Engineer: The target is a mannose-6-phosphate isomerase-like protein of the cupin superfamily, from Actinomycetes.

Target sequence: MPEESPTVAADSLPEQPTVLVLADVHELVDDSRIPSGARWTLAEPGRQLDANLIHLPAGQRVETHTEPDLDVVLVVVAGGGSVGTPNGEQTLADGNIVWLPHGSTRNITAGDSGLSYLTVHRRRPGLQISKRPGH

Starting nanobody sequence: QLQLVESGGGLVQAGGSMRLSCAASGFIFIYAMGWHRQAPGKQRELVAKIDSGGTNYDDSVKGRFTISRDNTKNTVYLQMNSLKVEDTAVYYCAAEALYGLVNRVYWGQGTQVTVSS

Predicted structure:
């Protein structure tokens, strides 16, 4: 039932954050309009998390990098590949949940079928209008 | 390779106009782009931002500055009109973007804007 009551006054409904179904992973994985890169990103105002659904075509890489501050959970949603660290490589397969702790050095390589994955991490302060001190 | 390349700064008379450009390359995804400025002895402040939700401006420039984005080129522009001496600052392009597995803020080298009376 829609909450469009004609008797709703300015103060009659509590302010509620909106719960949304944002996307369907299966549809995103099948969406060839973006052949490489971000097929979906969490873009909600005020979010405390960042999340991205990324597709890498066969053999494409996220180059080696170190993240000093943020833990990442990565979920393989289609295809496979590998995650590389200084200690060696681990195979990634569909459905794997990967823990990428802060301070780790890693790369990602898509296998022969490509690799689609979802990442979730804490949001850093982004581009924000400065607030006046003391207020 | 990652790049934020600024252009368009320089000297302009008060009341005049100037357009800054910033081209981004090498990012997996860009959530937002914006312009900060830093005047001598002042803190760096966000002047204008553009993201999927639209544009936002600091109150000191609202109505005078316009940020826009060319999505096909990953380029943002800052059109600055009715410039005042207090707009004098180094202007920095910034991007909230994904390169590795996490989002970060990346910065350009800055371009000087000087408004003379």
């Amino acid at each position: 039932m829609p909450e469009e009551s004609p008797t709703v006054a300015a103060d009659s409904l509590p302010e509620q954050p909106t719960v949304l179904v944002l996307a369907d992973v299966h549809e995103l994985v099948d969406d060839s309009r973006i052949p490489s890169g971000a097929r979906w990103t969490l873009a909600e105002p005020g979010r405390q998390l960042d999340a991205n659904l990324i597709h890498l075509p066969a053999g494409q890489r996220v180059e080696t990098h170190t993240e000093p501050d943020l833990d990442v959970v990565l979920v393989v949603v289609a295809g496979g590949g590998s995650v590389g660290t200084p200690n060696g490589e681990q195979t990634l397969a569909d459905g794997n949940i990967v823990w990428l702790p802060h301070g780790s050095t890693r790369n990602i390589t898509a296998g022969d079928s490509g690799l689609s994955y979802l990442t979730v991490h804490r949001r850093r302060p982004g581009l924000q209008i400065s607030k006046r001190p003391g207020h | 390779q990652l790049q934020l390349v600024e252009s368009g700064g320089g000297l302009v008379q008060a009341g005049g106009s100037m357009r800054l450009s910033c081209a981004a390359s090498g990012f997996i995804f860009i959530y937002a782009m914006g312009w900060h400025r830093q005047a001598p002895g002042k803190q760096r402040e966000l002047v204008a931002k553009i993201d999927s939700g639209g544009t936002n401006y600091d109150d000191s420039v609202k109505g005078r500055f316009t940020i826009s984005r060319d999505n096909t080129k990953n380029t943002v522009y800052l059109q600055m009109n009715s410039l005042k001496v207090e707009d004098t600052a180094v202007y920095y392009c910034a991007a909230e973007a994904l390169y590795g597995l996490v989002n970060r803020v990346y910065w350009g080298q800055g371009t000087q804007v000087t408004v003379s009376s």

Every structure here, and every gain, loss or neutral effect, is computed rather than measured.

Numbering each chain sequentially, what does the binder mutation Val102Leu do?

Analyst: Val102, in CDR3, rests against target Glu67, Leu70 and His121. The mutant is predicted to bind more weakly and is dropped. Leucine also reaches target Val72, but binder Leu101 loses target Arg106 and moves its backbone hydrogen bond from target His65 to Thr119. The extra bulk may displace the loop.

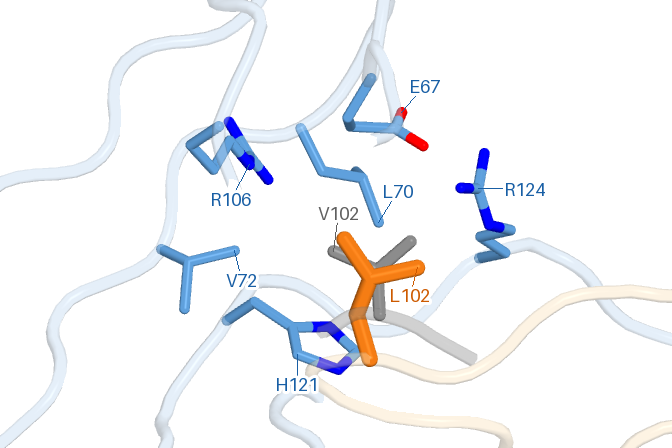
Val102Leu beside target Glu67, Leu70, Val72 and His121, with the old side chain gray, the new one orange and target residues blue. In every panel, a dashed line is a polar contact in that particular model; the text follows the consensus of the predictions, so the two can differ.

Engineer: What about Tyr31Asp in CDR1?

Analyst: Tyr31 touches target Thr41 and hydrogen-bonds to Asn52. Predicted affinity is about the same, so the baseline stays. Aspartate exchanges those contacts for a salt bridge to target Arg47, and CDR3 loses hydrogen bonds to target His65 and Asp50. Gains and losses may cancel.

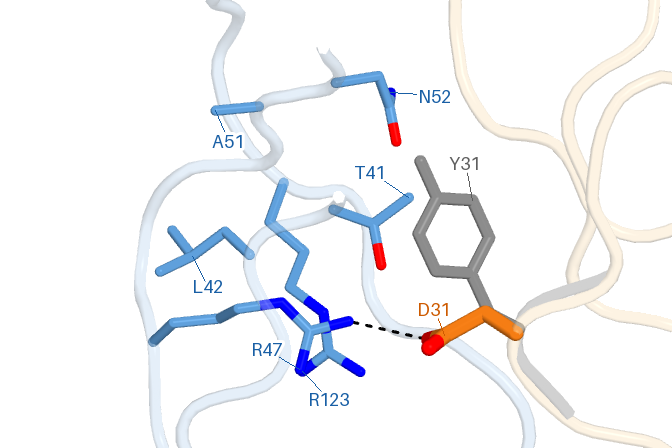
Tyr31Asp near target Thr41, Arg47 and Asn52.

Engineer: And Val105Leu in CDR3?

Analyst: Val105 lies against target loop residues Gly126 and Leu127. The mutant ranks level with the baseline and is not kept. Leucine contacts only Leu127, so its added length seems to offer nothing.

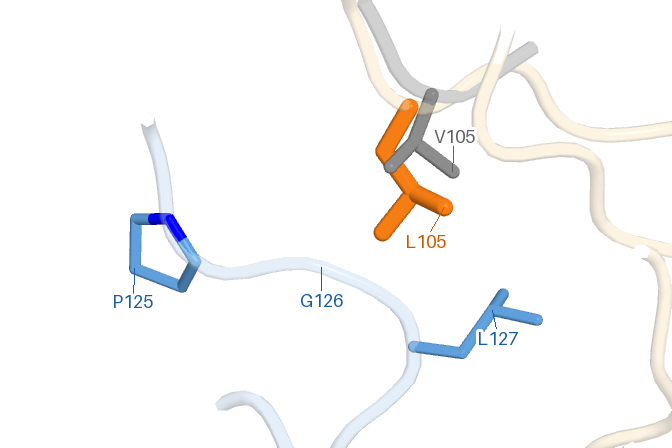
Val105Leu alongside target Pro125, Gly126 and Leu127.

Engineer: How does Lys49Arg/Tyr57Leu fare in CDR2?

Analyst: Lys49 touches target Leu127 and hydrogen-bonds to its backbone, while Tyr57 grazes target Ile129. Predicted affinity hardly moves, and neither mutation is kept. Both new residues reproduce the old contacts. Binder Ala94 and Glu96 gain packing against Leu127, perhaps offset by arginine approaching the positive target Arg123.

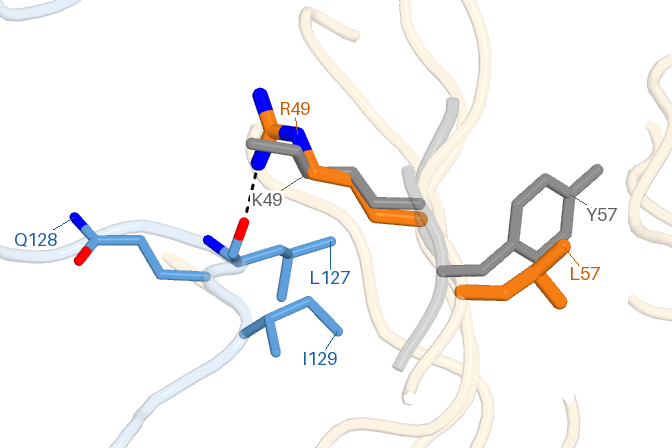
Lys49Arg/Tyr57Leu with target Leu127, Gln128 and Ile129.

Engineer: What happens with Arg104Trp in CDR3?

Analyst: Arg104 forms a salt bridge with target Glu67 but lies against the like-charged target Arg124. This step ranks about the same, so arginine stays. Tryptophan rests on Arg124, to which binder Asn103 gains a backbone hydrogen bond. Removing an attraction and a repulsion together may be an even trade.

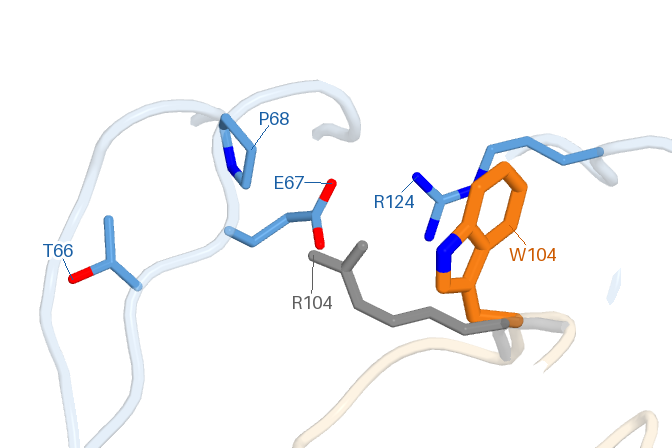
Arg104Trp near target Glu67 and Arg124.

Engineer: And Leu101Phe/Arg104Pro?

Analyst: Leu101, in CDR3, nestles among target Val62, His65, Arg106, Ile108 and Tyr117, while Arg104 meets target Glu67 and Arg124. The pair is predicted to destabilize the complex greatly and is discarded. Phenylalanine additionally reaches the target's Val72, Leu74, Leu100 and Thr119. Proline gives up the salt bridge, and the backbone hydrogen bond to target His121 passes from binder Asn103 to Phe101. The ring may crowd the pocket, or proline may distort the loop, but this step cannot separate them.

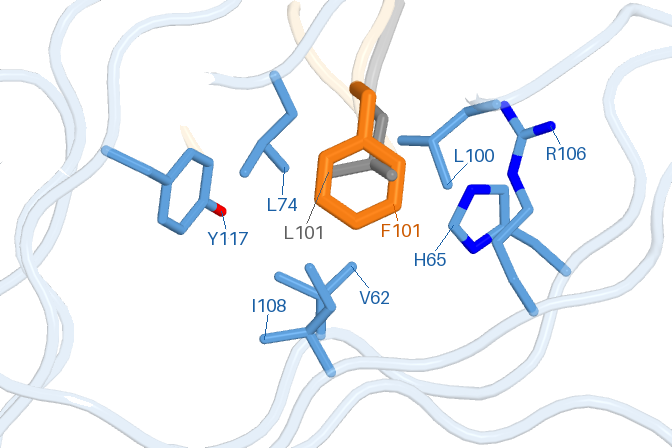
Leu101Phe among target Val62, His65, Leu74, Ile108 and Tyr117.

Engineer: What does Tyr31Lys do?

Analyst: It replaces the ring that meets target Thr41 and Asn52. Predicted affinity is essentially unchanged, and tyrosine stays. Lysine forms a salt bridge with target Asp50 and a hydrogen bond to the Leu42 backbone, but sits near the positive target Arg47. Binder Glu96 also loses its salt bridge to target Arg123. This patch of mixed charge seems to reward neither sign.

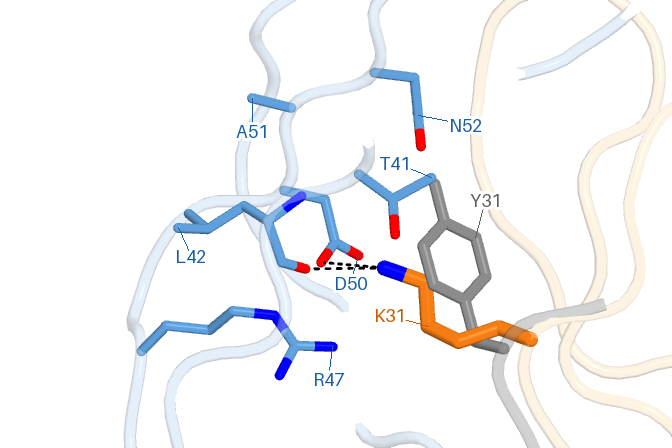
Tyr31Lys near target Leu42, Arg47 and Asp50.

Engineer: How about Gly100Leu in CDR3?

Analyst: Gly100 only brushes target Val62 and His65. The mutant is predicted to bind more tightly and becomes the baseline. Leucine settles against target Val62, Glu63 and His65, while binder Tyr99 gains a hydrogen bond to Glu63 and binder Ile28 meets target Gly37. Covering surface that glycine leaves bare probably outweighs the loss of binder Leu101's backbone bond to His65.

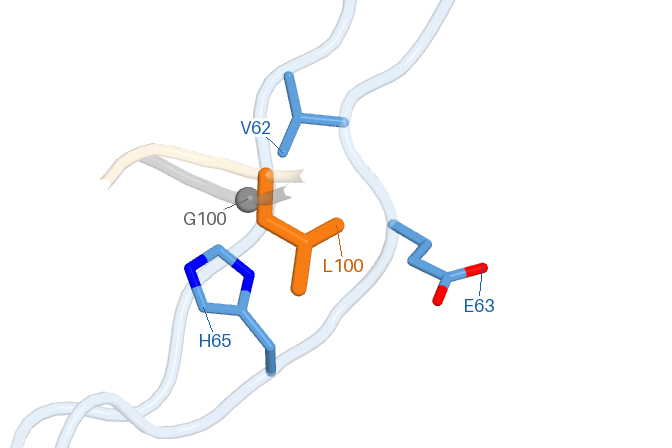
Gly100Leu beside target Val62, Glu63 and His65.

Engineer: What comes of Val102Leu/Arg104Phe?

Analyst: Val102 contacts target Glu67, Leu70 and His121, and Arg104 pairs with Glu67 near target Arg124. Predicted affinity decreases, so both are dropped. Leucine again reaches target Val72, and phenylalanine lies on Arg124 with no salt bridge. Other CDR3 residues lose target Ile54, Arg106 and Leu127. Val102Leu is the likelier cause, since it also ranks lower alone.

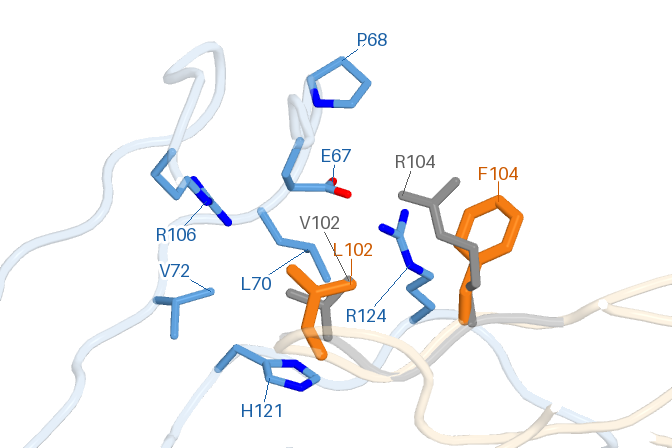
Val102Leu/Arg104Phe with target Glu67, Leu70, Val72 and Arg124.

Engineer: And Tyr31Phe?

Analyst: In this baseline, Tyr31 touches target Thr41 and Arg47 and hydrogen-bonds to Asn52. The mutation is predicted to stabilize the complex and is carried forward. Phenylalanine keeps only the Thr41 contact, so the contacts do not explain the gain. Possibly the hydroxyl costs more to strip of water than its hydrogen bond repays.

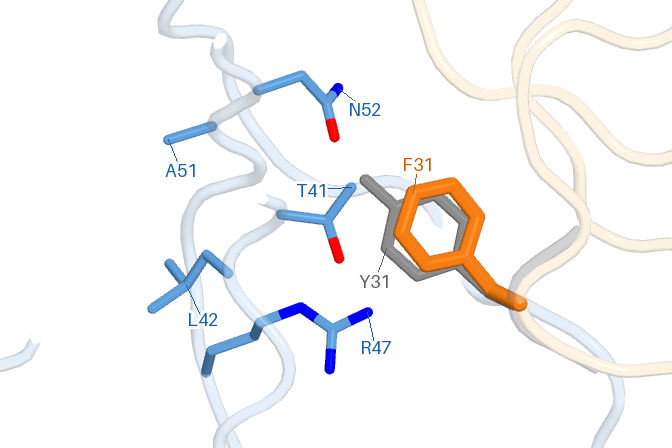
Tyr31Phe near target Thr41, Arg47 and Asn52.

Engineer: What does Asn56Asp do in CDR2?

Analyst: Asn56 makes only glancing contact with target Ile129. The mutant ranks alongside the baseline and is not adopted. Aspartate packs against Ile129 and forms a salt bridge with target Lys131, which may be too exposed to water to add much.

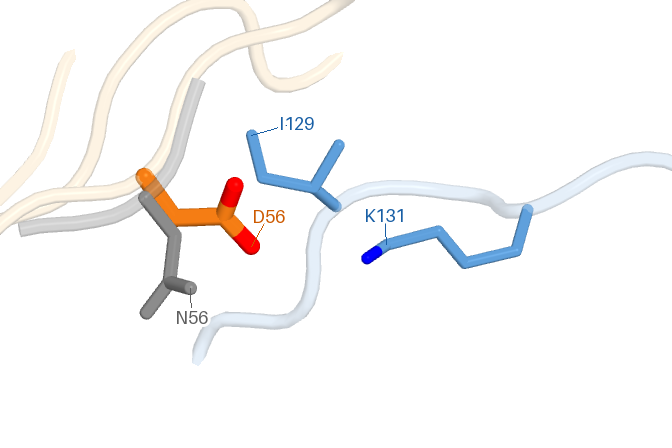
Asn56Asp beside target Ile129 and Lys131.

Engineer: How does Leu100Gly/Asn103Thr fare in CDR3?

Analyst: Binder Leu100 covers target Val62, Glu63 and His65. Asn103 hydrogen-bonds to target Asp50 and Asn52, and through its backbone to His121. The pair is predicted to bind more weakly, so the baseline holds. Glycine gives up most of the packing, binder Tyr99 loses its bond to Glu63, and threonine retains only the backbone bond. Undoing the earlier gain probably contributes, leaving threonine's share uncertain.

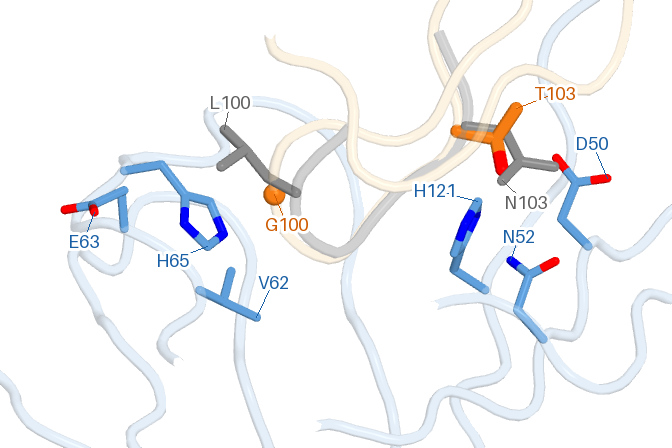
Leu100Gly/Asn103Thr with target Asp50, Asn52, Val62 and His65.

Engineer: What about Gly53Arg/Arg104Asp?

Analyst: Gly53, in CDR2, has no lasting contact with the target, and Arg104 still sits by target Glu67 and Arg124. Predicted affinity increases, and both mutations join the baseline. Arg53 just grazes target Pro45. Asp104 forms a salt bridge with Arg124, though it lies near the negative Glu67. Binder Glu96 gains packing on target Leu127 and loses both its unfavorable closeness to Asp50 and its bridge to Arg123. Pairing with Arg124 may suit the loop better, but neither mutation appears alone.

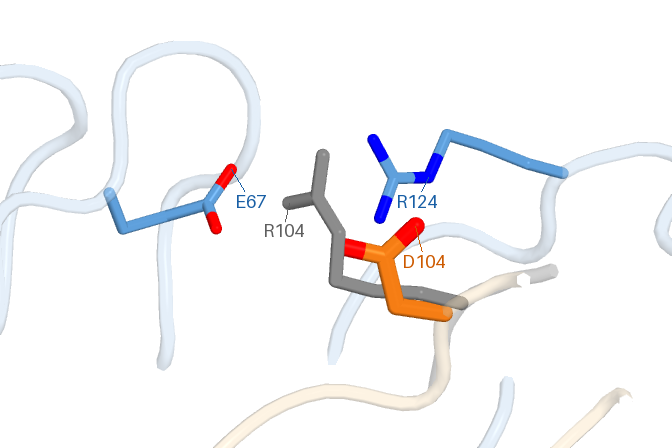
Arg104Asp with target Glu67 and Arg124.

Engineer: And Asn56Asp on this baseline?

Analyst: Asn56 still only skims target Ile129. Predicted affinity again holds steady, and asparagine stays. The same Ile129 packing and salt bridge to target Lys131 appear, which suggests that this pairing is worth little.

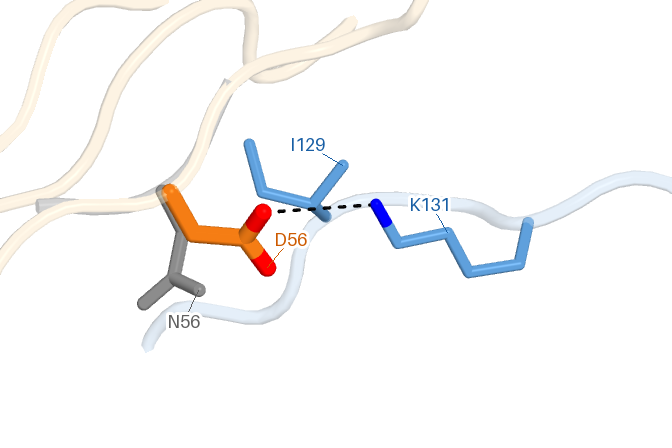
Asn56Asp near target Ile129 and Lys131.

Engineer: What happens with Val102Lys/Asn103Leu?

Analyst: Val102 sits against target Glu67, Leu70 and His121. Asn103 hydrogen-bonds to target Asp50 and Asn52, with backbone bonds to His121 and Arg124. This step ranks far lower and is discarded. Lysine adds a salt bridge to Glu67, but of those hydrogen bonds leucine keeps only the one to His121. Leaving polar target groups unpaired could be costly, as could confining lysine in valine's place.

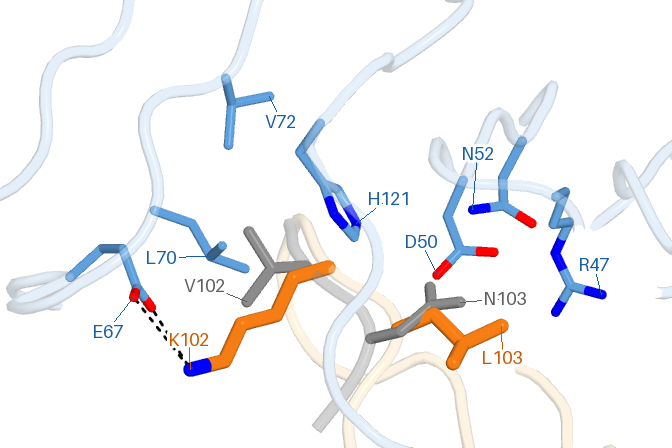
Val102Lys/Asn103Leu among target Asp50, Asn52, Glu67 and His121.

Engineer: How about Tyr57Glu/Asp58Lys in CDR2?

Analyst: Both original residues lightly touch target Ile129, and Asp58 also brushes target Ser130. The predicted stability of the complex is about the same, so neither mutation is kept. Glutamate makes no persistent contact, while lysine lies against Ile129. These positions seem peripheral enough to tolerate new charges.

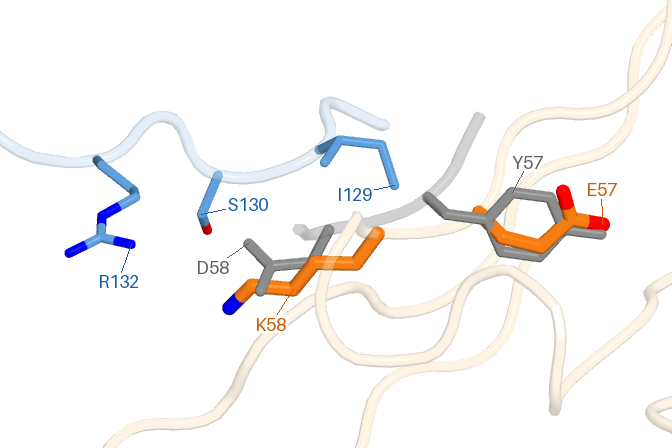
Tyr57Glu/Asp58Lys near target Ile129, Ser130 and Arg132.

Engineer: And Phe29Asn/Asp104Tyr?

Analyst: Phe29, in CDR1, covers target Ala38 and Thr41, and Asp104 pairs with target Arg124. Predicted affinity decreases sharply, and the baseline stands. Asparagine loses Thr41, while tyrosine touches Arg124 without a salt bridge. Binder Glu96 also returns to target Asp50 and Arg123. Lost nonpolar packing and lost charge pairing may both matter.

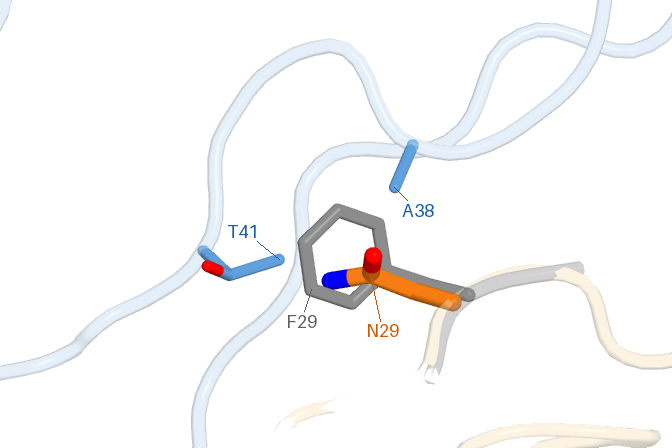
Phe29Asn beside target Ala38 and Thr41.

Engineer: What does Phe29Tyr/Phe31Tyr do?

Analyst: Both phenylalanines rest on target Thr41, and Phe29 also meets target Ala38. The pair ranks lower and is not kept. The tyrosines preserve that packing, and Tyr31 regains its hydrogen bond to target Asn52. A cost for burying hydroxyls would fit the earlier Tyr31Phe result, though the effect at position 29 is not isolated.

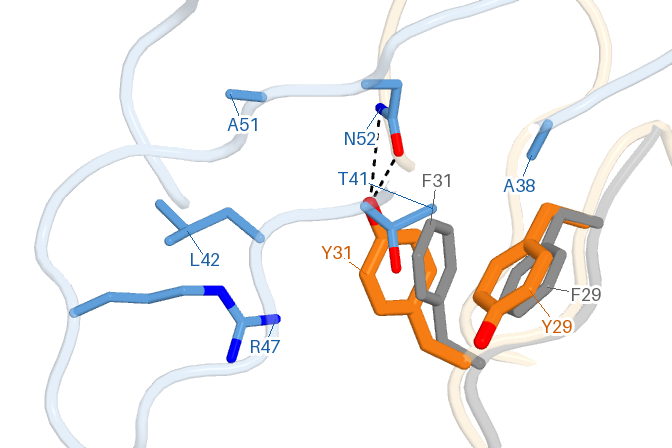
Phe29Tyr/Phe31Tyr with target Ala38, Thr41 and Asn52.

Engineer: Which design ranks highest overall?

Analyst: The one carrying Tyr31Phe/Gly53Arg/Gly100Leu/Arg104Asp. It is predicted to bind far more tightly than the starting nanobody, with a confidently modelled interface.

Its sequence is: QLQLVESGGGLVQAGGSMRLSCAASGFIFIFAMGWHRQAPGKQRELVAKIDSRGTNYDDSVKGRFTISRDNTKNTVYLQMNSLKVEDTAVYYCAAEALYLLVNDVYWGQGTQVTVSS

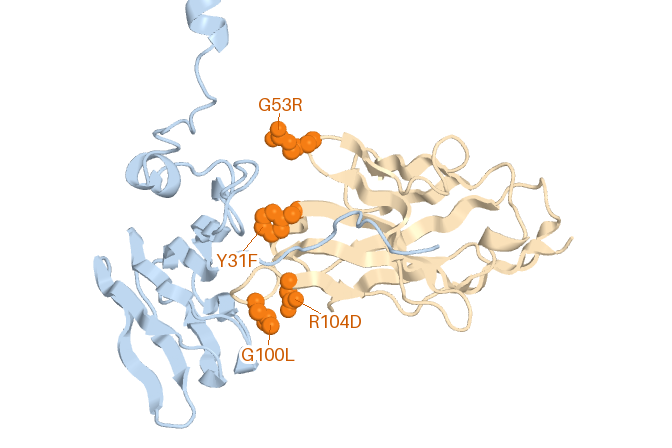
The whole final complex, with the target pale blue, the binder pale orange and the side chains from Tyr31Phe/Gly53Arg/Gly100Leu/Arg104Asp as orange spheres.

Engineer: So what does this target want from a binder?

Analyst: The predictions favor an interface carried by CDR3, with closely fitted aliphatic side chains. Binder Leu100 covers target Val62, Glu63 and His65, binder Leu101 fills the pocket by target Ile108 and Tyr117, and a compact Val102 meets target Leu70 and His121. Beside them, the favored design is polar, with Asn103 hydrogen-bonding to target Asp50 and Asn52, and Asp104 pairing with target Arg124. The gain with Asp104 is seen only together with binder Arg53.

In CDR1, the predictions favor phenylalanine at 31, alongside Phe29, over the patch formed by target Ala38 and Thr41. Framework Leu46, together with binder Lys49, Glu96 and Val105, holds the target loop from Gly126 to Ile129.

They disfavor a larger side chain at 102 and a return to glycine at 100. The steepest predicted losses come from Leu101Phe/Arg104Pro, Val102Lys/Asn103Leu and Phe29Asn/Asp104Tyr, each judged only as a pair. New charges at 31 or at 56 to 58 bring no clear predicted benefit, even where they add a salt bridge.